A minibinder for the copper chaperone CopZ

The target is the copper chaperone CopZ from Staphylococcus saprophyticus subsp. saprophyticus.

Target sequence: MATETIQVEGMSCDHCKHAVETALTELDGVSTADVSLEAGNVKVDFDDDKVTMPQMKDAIEDQGYDVK

Starting binder sequence: SSRRERVEKLERRVEKAWENAKLGLIDEVRERDLSKEELRRRVRRRMREINKMIRKIFERKIKGMPEEDGARVREKMMEEKERALREVMRVIN

Predicted starting complex, target first:
Amino acid sequence: MATETIQVEGMSCDHCKHAVETALTELDGVSTADVSLEAGNVKVDFDDDKVTMPQMKDAIEDQGYDVK
Amino acid sequence: SSRRERVEKLERRVEKAWENAKLGLIDEVRERDLSKEELRRRVRRRMREINKMIRKIFERKIKGMPEEDGARVREKMMEEKERALREVMRVIN
Repeated sequence: MATETIQVEGMSCDHCKHAVETALTELDGVSTADVSLEAGNVKVDFDDDKVTMPQMKDAIEDQGYDVK
Repeated sequence: SSRRERVEKLERRVEKAWENAKLGLIDEVRERDLSKEELRRRVRRRMREINKMIRKIFERKIKGMPEEDGARVREKMMEEKERALREVMRVIN
């Protein structure tokens, strides 16, 4: 089980927060995703045997938000 | 074919990205105590910023695709942007 914080641009509202958190938790291997709109990031707890950083970044980008 | 499926998948992701953008802009319009003129100016500025970001994302994803396939995704981006703008402006009006 691993934890990472991913920097994300373009998240400006509660809808943005919900969209990113949902997209990440739908990935097999992600247990929690917690967006901070104030910090512009998402803290993700995940099983690194099941999901990779590129997969998580792709899920965020598919919602229309840029990953740093 | 798998080629066609890849393009269609990207088109659906473009739709999702612009739907999220639209919903966020509608929230901004409804939360702010601004005149209609000020809301329209804000929405147009925000749309330019959002479009730049979405294009950056999807231009990376279509890099290396056949030109015809990339052009379809680019057309979809333009169509969805225009649809989102119309819908947000309708909320202001």

All structures and changes in binding described here are computed predictions, not measurements.

The first round makes the substitution A17→G in the binder's first helix, where alanine grazes the target's D62, Q63 and G64. Compared with the starting design, it is predicted to enhance affinity, and the variant becomes the working design. The binder shifts: its R13 gains a salt bridge to target E61, and its K56 trades packing on target D66 for a salt bridge to target E9, while its M53 leaves target Y65 and D66. Removing the methyl group may let the helix settle more favorably.

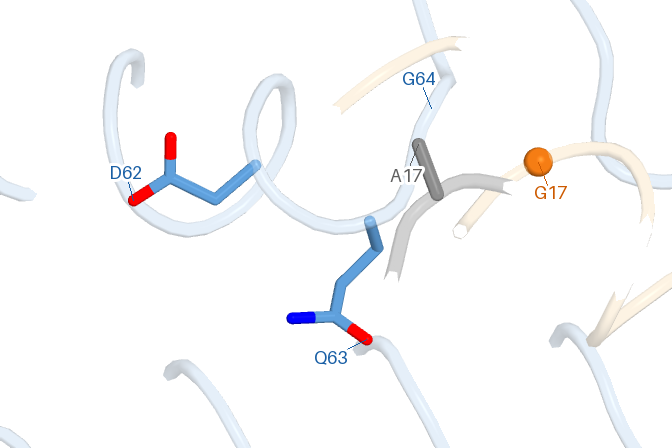
A17→G beside target D62, Q63 and G64, with the old side chain in gray, the new one in orange and target residues in blue. In every panel, a dashed line is a polar contact in that particular model; the text goes by what most predictions agree on, which may be fewer bonds.

M89→E changes a residue in the binder's third helix that has no lasting contact with the target. Predicted affinity turns out essentially unchanged, and methionine stays. The glutamate finds no steady partner either, which probably explains why the added charge matters so little.

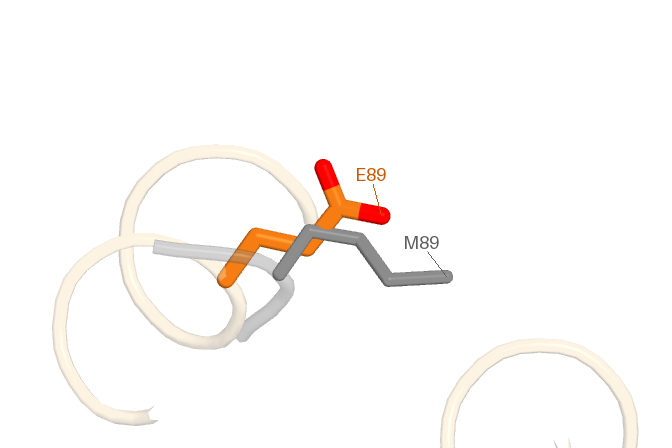
M89→E, with no target residue near enough to draw.

K56→R, in the binder's second helix, replaces the lysine that lies against target E9 and forms a salt bridge with it. Computed affinity stays level, and the substitution is set aside. Arginine keeps the salt bridge, so one positive side chain appears to stand in for the other.

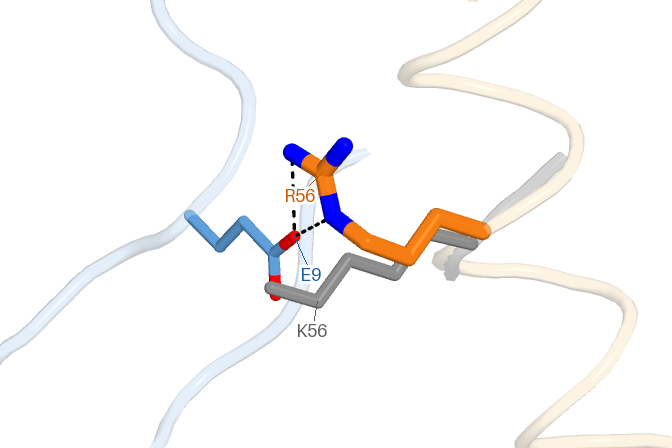
K56→R with target E9.

D27→G removes a first-helix side chain that only brushes target H15. In the model, the variant seems to bind about as strongly as the working design, which keeps its aspartate. Glycine makes no persistent contact, suggesting that the original touch contributes little.

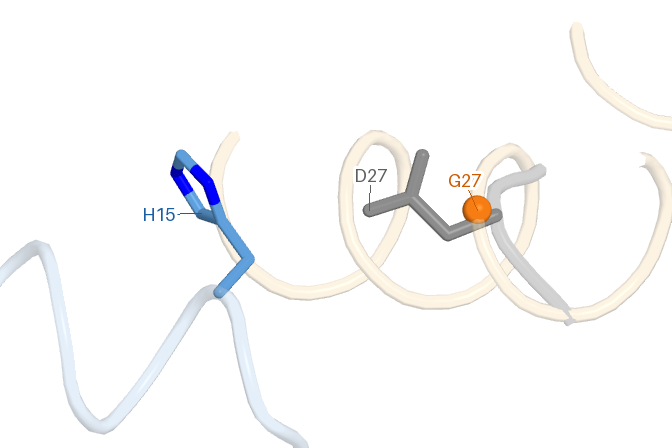
D27→G with target H15.

One turn back along that helix, L23→S replaces a leucine that rests against target H15. It is predicted to reduce affinity sharply and is discarded. Serine still meets H15, while binder M53 loses target G10 and other contacts form, including a salt bridge from binder K9 to target D58. Serine may be too small to cover the histidine ring well, though the contacts alone do not explain so large a loss.

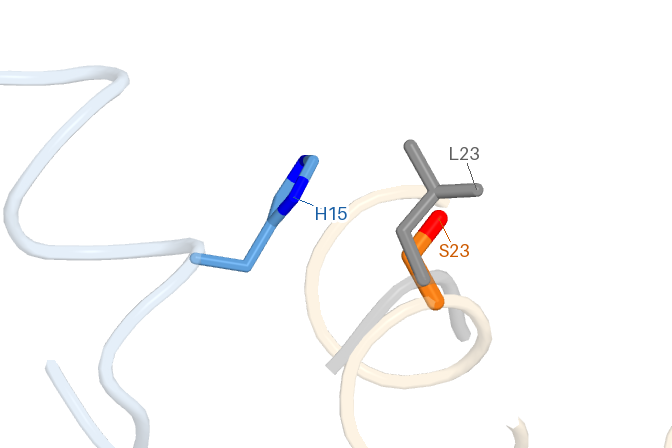
L23→S with target H15.

G24→I puts a branched side chain at the next binder position, where glycine lightly touches target C13 and H15. Predicted affinity turns out far lower, and glycine stays. The model can no longer place the binder reliably. A likely reading is that the helix passes too close to the target here to accommodate isoleucine.

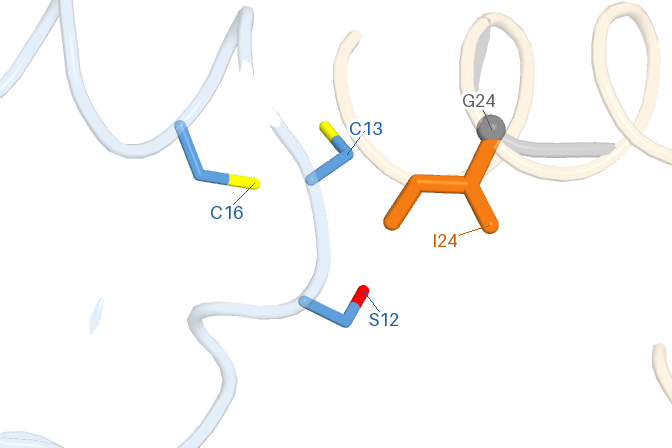
G24→I with target S12, C13 and C16, the old binder overlaid on the new pose.

K16→Y exchanges a first-helix lysine that leans on target Q63 for an aromatic residue. Computed affinity goes down, so lysine is retained. Tyrosine also lies against Q63, binder G17 gains a backbone hydrogen bond to that residue, and binder M53 reaches target E9. These added contacts leave the decline unexplained.

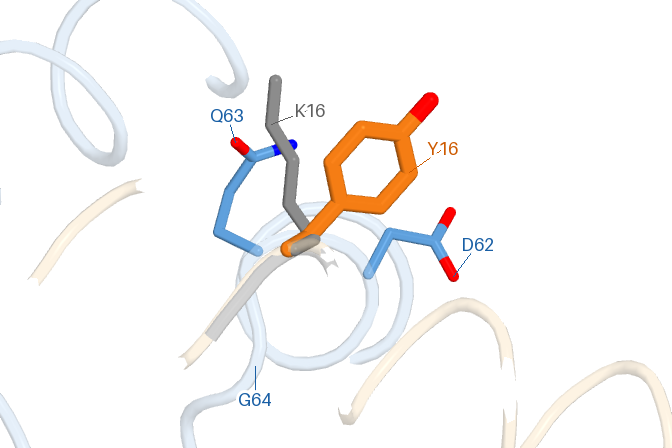
K16→Y with target D62, Q63 and G64.

F58→H alters a second-helix residue that just reaches target G64. The modelled variant seems to bind slightly less strongly than the working design and is not kept. Histidine makes the same glancing contact, so the interface offers no clear reason for the small difference.

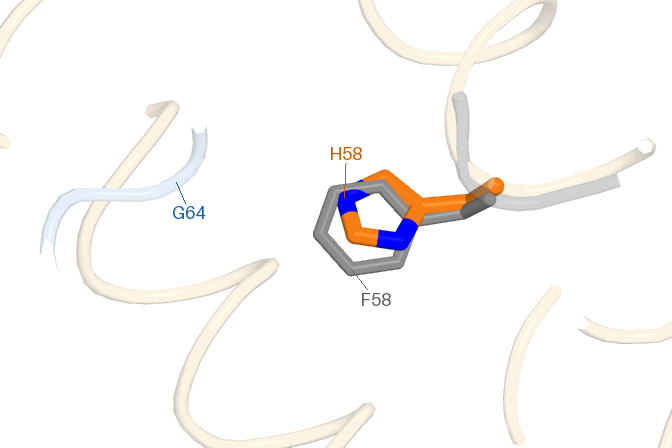
F58→H with target G64.

L23→T returns to the binder leucine lying against target H15. It is predicted to enhance affinity and enters the working design. Threonine keeps the contact with H15, and nothing changes among the other contacts. Unlike serine, it carries a methyl group beside its hydroxyl, so the histidine may suit a neighbor that is polar yet still offers some carbon surface.

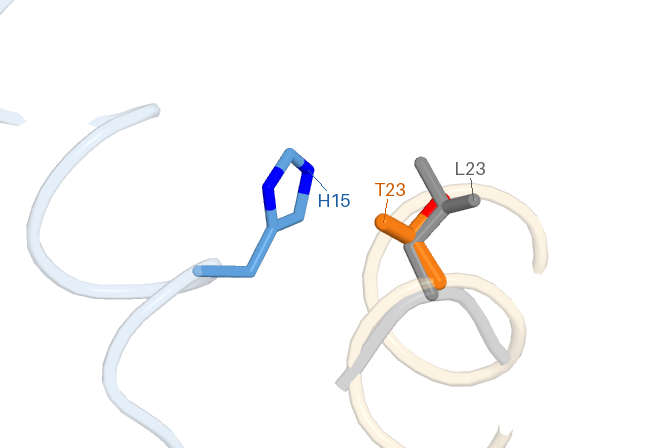
L23→T with target H15.

T23→E replaces that threonine, beside target H15, with a longer, charged side chain. Predicted affinity turns out about the same, and threonine remains. Glutamate also rests on H15, while binder R13 gains a hydrogen bond to the backbone of target E61 and binder M53 loses target G10. Glutamate's methylene groups may supply the surface that threonine provides.

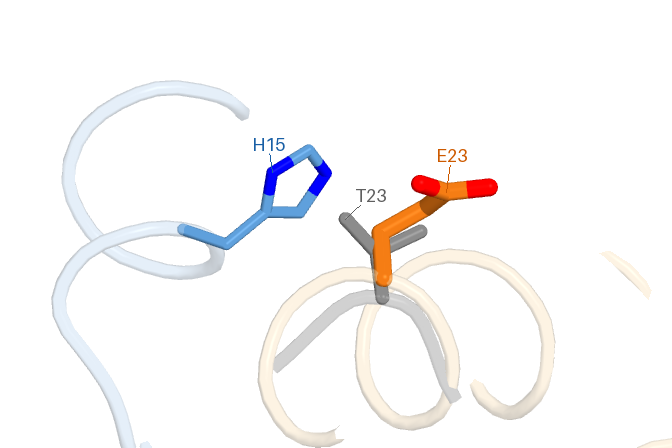
T23→E with target H15.

G17→Y introduces a large ring where the binder's glycine skims target Q63 and G64. Computed affinity dips slightly, and glycine is retained. Tyrosine settles against target G64 and Y65, and further contacts appear, but binder N20 loses its hydrogen bond to the backbone of target Q63 and binder I57 leaves target E9. Making room for the ring apparently costs a little more than its contacts repay.

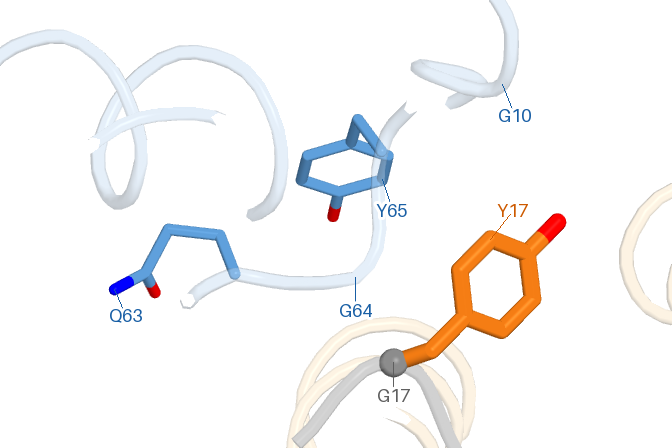
G17→Y with target G10, Q63, G64 and Y65.

T23→Q places an amide where the binder's threonine meets target H15. In the model, this variant seems to bind about as strongly as the working design, which stays as it is. Glutamine maintains the contact, although binder N20 loses its hydrogen bond to H15. Its similarity to glutamate suggests that charge matters little at this position.

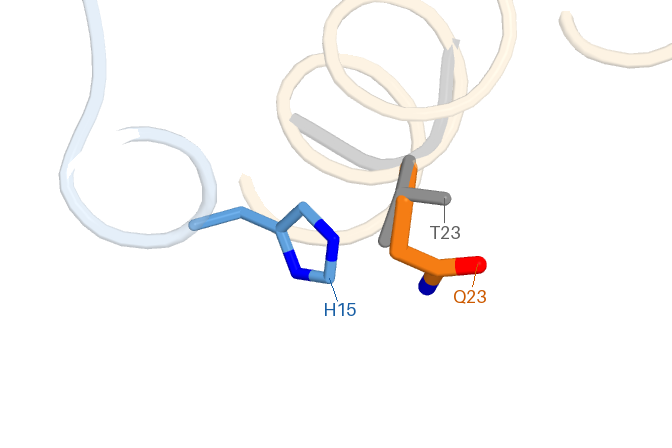
T23→Q with target H15.

F58→H is tried again, now with T23 in the binder and the phenylalanine still grazing target G64. It is predicted to preserve affinity and is not adopted. Histidine again makes only slight contact. At target E61, the salt bridge from binder K61 disappears and a hydrogen bond from binder R13 to the backbone forms. Together, the two rounds suggest that histidine is neutral to mildly unfavorable here.

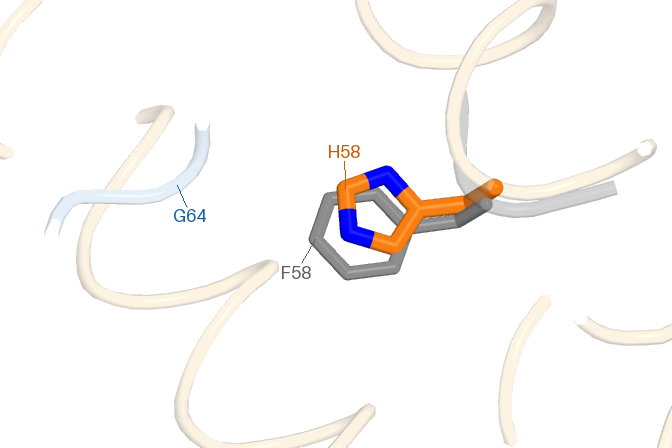
F58→H with target G64.

R13→E reverses the charge of a first-helix arginine that forms salt bridges with target D58, E61 and D62. Predicted affinity turns out far lower, and arginine stays. No dependable arrangement of the complex emerges. Repulsion between the new carboxylate and this acidic patch is the most plausible cause.

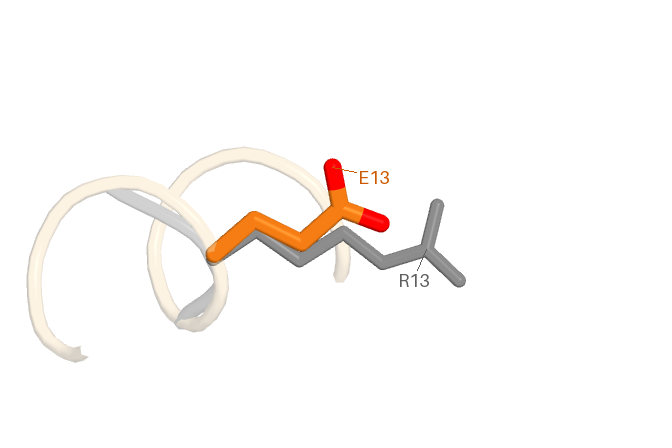
R13→E with the old binder overlaid on the new pose and no target residue near enough to draw.

M53→I replaces a second-helix methionine that sits against target G10. Computed affinity falls steeply, and the substitution is dropped. The binder shifts, with isoleucine meeting target E9, Y65 and D66. Despite new hydrogen bonds elsewhere, binder R13 loses its salt bridge to target E61, and binder N20 its hydrogen bond to target Y65. Flexible methionine may fit against the target loop in a way that branched isoleucine cannot.

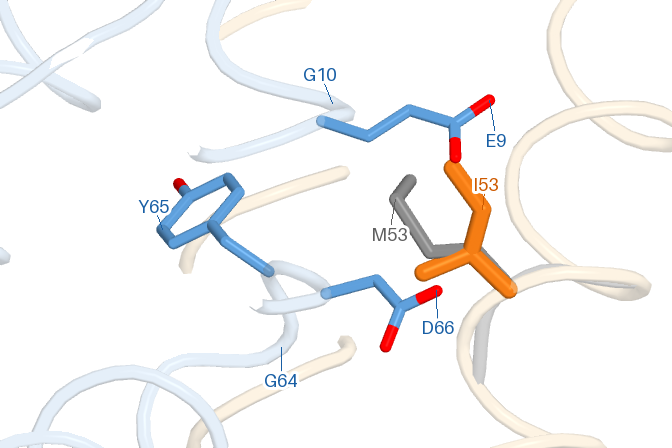
M53→I with target E9, G10, G64, Y65 and D66, the old binder overlaid on the new pose.

R13→Q removes the binder charge that pairs with target D58, E61 and D62. The modelled variant seems to bind about as strongly as the working design, and arginine is retained. Glutamine still lies against E61 and D62 and forms a hydrogen bond to D62, while binder K61 exchanges its salt bridges for a hydrogen bond to the backbone of target Y65. A neutral donor apparently suffices, which supports repulsion as the trouble with glutamate.

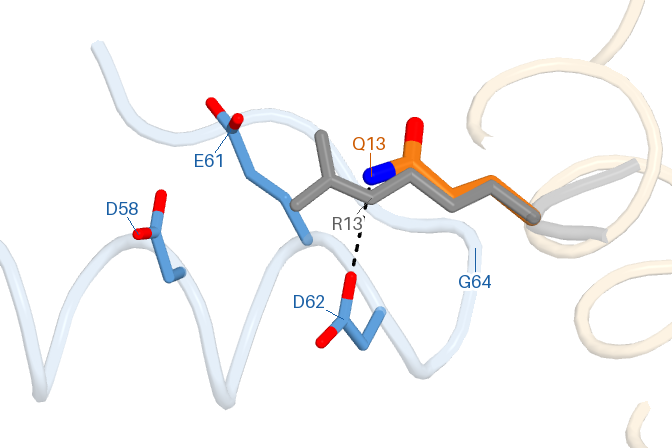
R13→Q with target D58, E61, D62 and G64.

K56→S shortens the binder lysine that lies along target E9 and pairs with its charge. It is predicted to enhance affinity and joins the working design. Serine scarcely reaches E9, and no new contacts account for the gain. Since lysine and arginine perform alike, their salt bridge may not repay the cost of ordering a long side chain and stripping water from the charges.

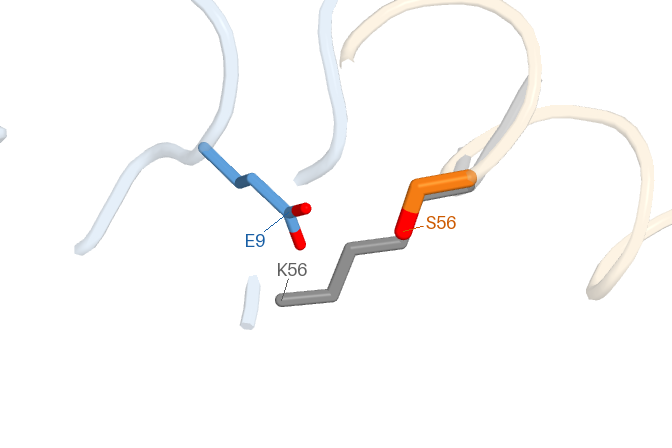
K56→S with target E9.

K61→R changes a second-helix lysine that forms salt bridges with target E61 and D66 and rests against D66. Predicted affinity turns out slightly lower, so lysine stays. Arginine keeps the salt bridges but loses the close packing, while binder R46 and S56 gain hydrogen bonds to target S12 and E9, respectively. The broader guanidinium group may fit a little less snugly.

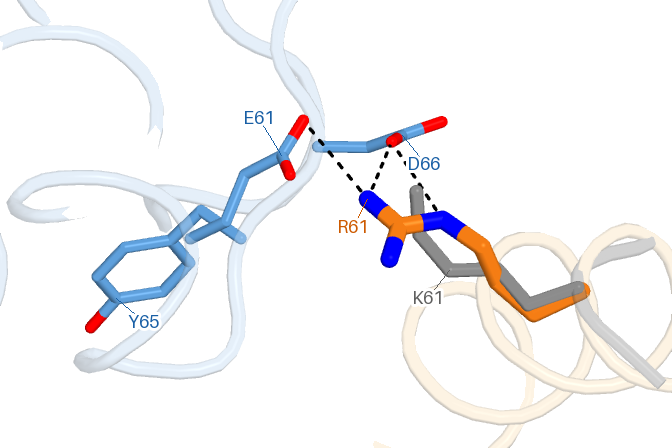
K61→R with target E61, Y65 and D66.

K76→M replaces a third-helix lysine with no stable partner on the target. Computed affinity is flat, and the working design is unchanged. Methionine likewise makes no lasting contact. The same hydrogen bonds from binder R46 and S56 appear as in the previous round, suggesting that they form readily and count for little.

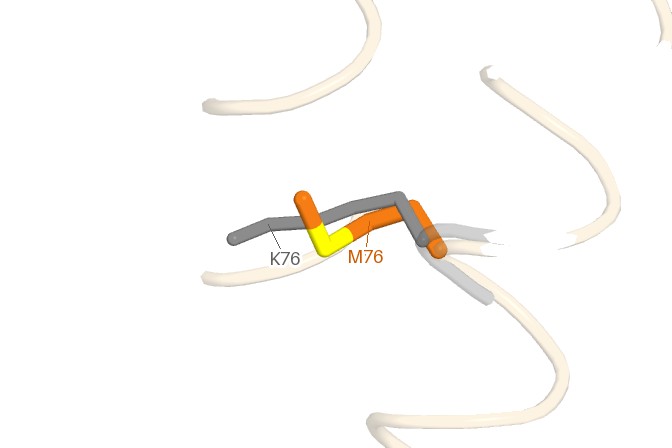
K76→M, with no target residue near enough to draw.

The best design overall carries A17→G + L23→T + K56→S. It is predicted to bind far better than the starting design, and its interface is modelled with confidence.

Final binder sequence: SSRRERVEKLERRVEKGWENAKTGLIDEVRERDLSKEELRRRVRRRMREINKMIRSIFERKIKGMPEEDGARVREKMMEEKERALREVMRVIN

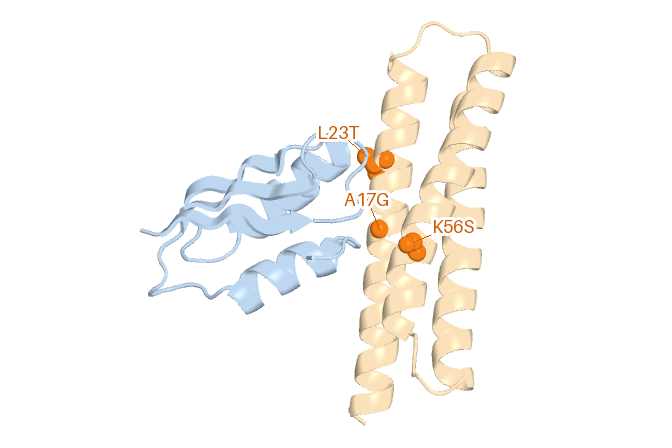
The final complex, with the target in pale blue, the binder in pale orange and side chains that differ from the start as orange spheres.

The predictions favor a binder that engages CopZ through its first two helices and meets the target's acidic residues with positive or hydrogen-bonding side chains. Binder R13 faces target D58, E61 and D62, where glutamine serves about equally well. Binder K61 pairs with target E61 and D66, with lysine slightly preferred to arginine. Binder I57 and R60 engage target E9 and D66, and binder N20 forms hydrogen bonds to target H15, Y65 and the backbone of Q63, although these three positions are untested by substitution. Not every salt bridge is worth keeping: at binder position 56, serine is favored over the lysine that pairs with target E9.

Elsewhere on the binder, the predictions favor glycine at 17 and 24, where the first helix runs close to the target, lysine at 16 against target Q63, and methionine at 53 against target G10 and S12. Position 23, on target H15, does best with a polar side chain larger than serine, whether threonine, glutamate or glutamine. The largest predicted losses mark what to avoid in the binder: a negative charge at 13, serine at 23, and isoleucine at either 24 or 53.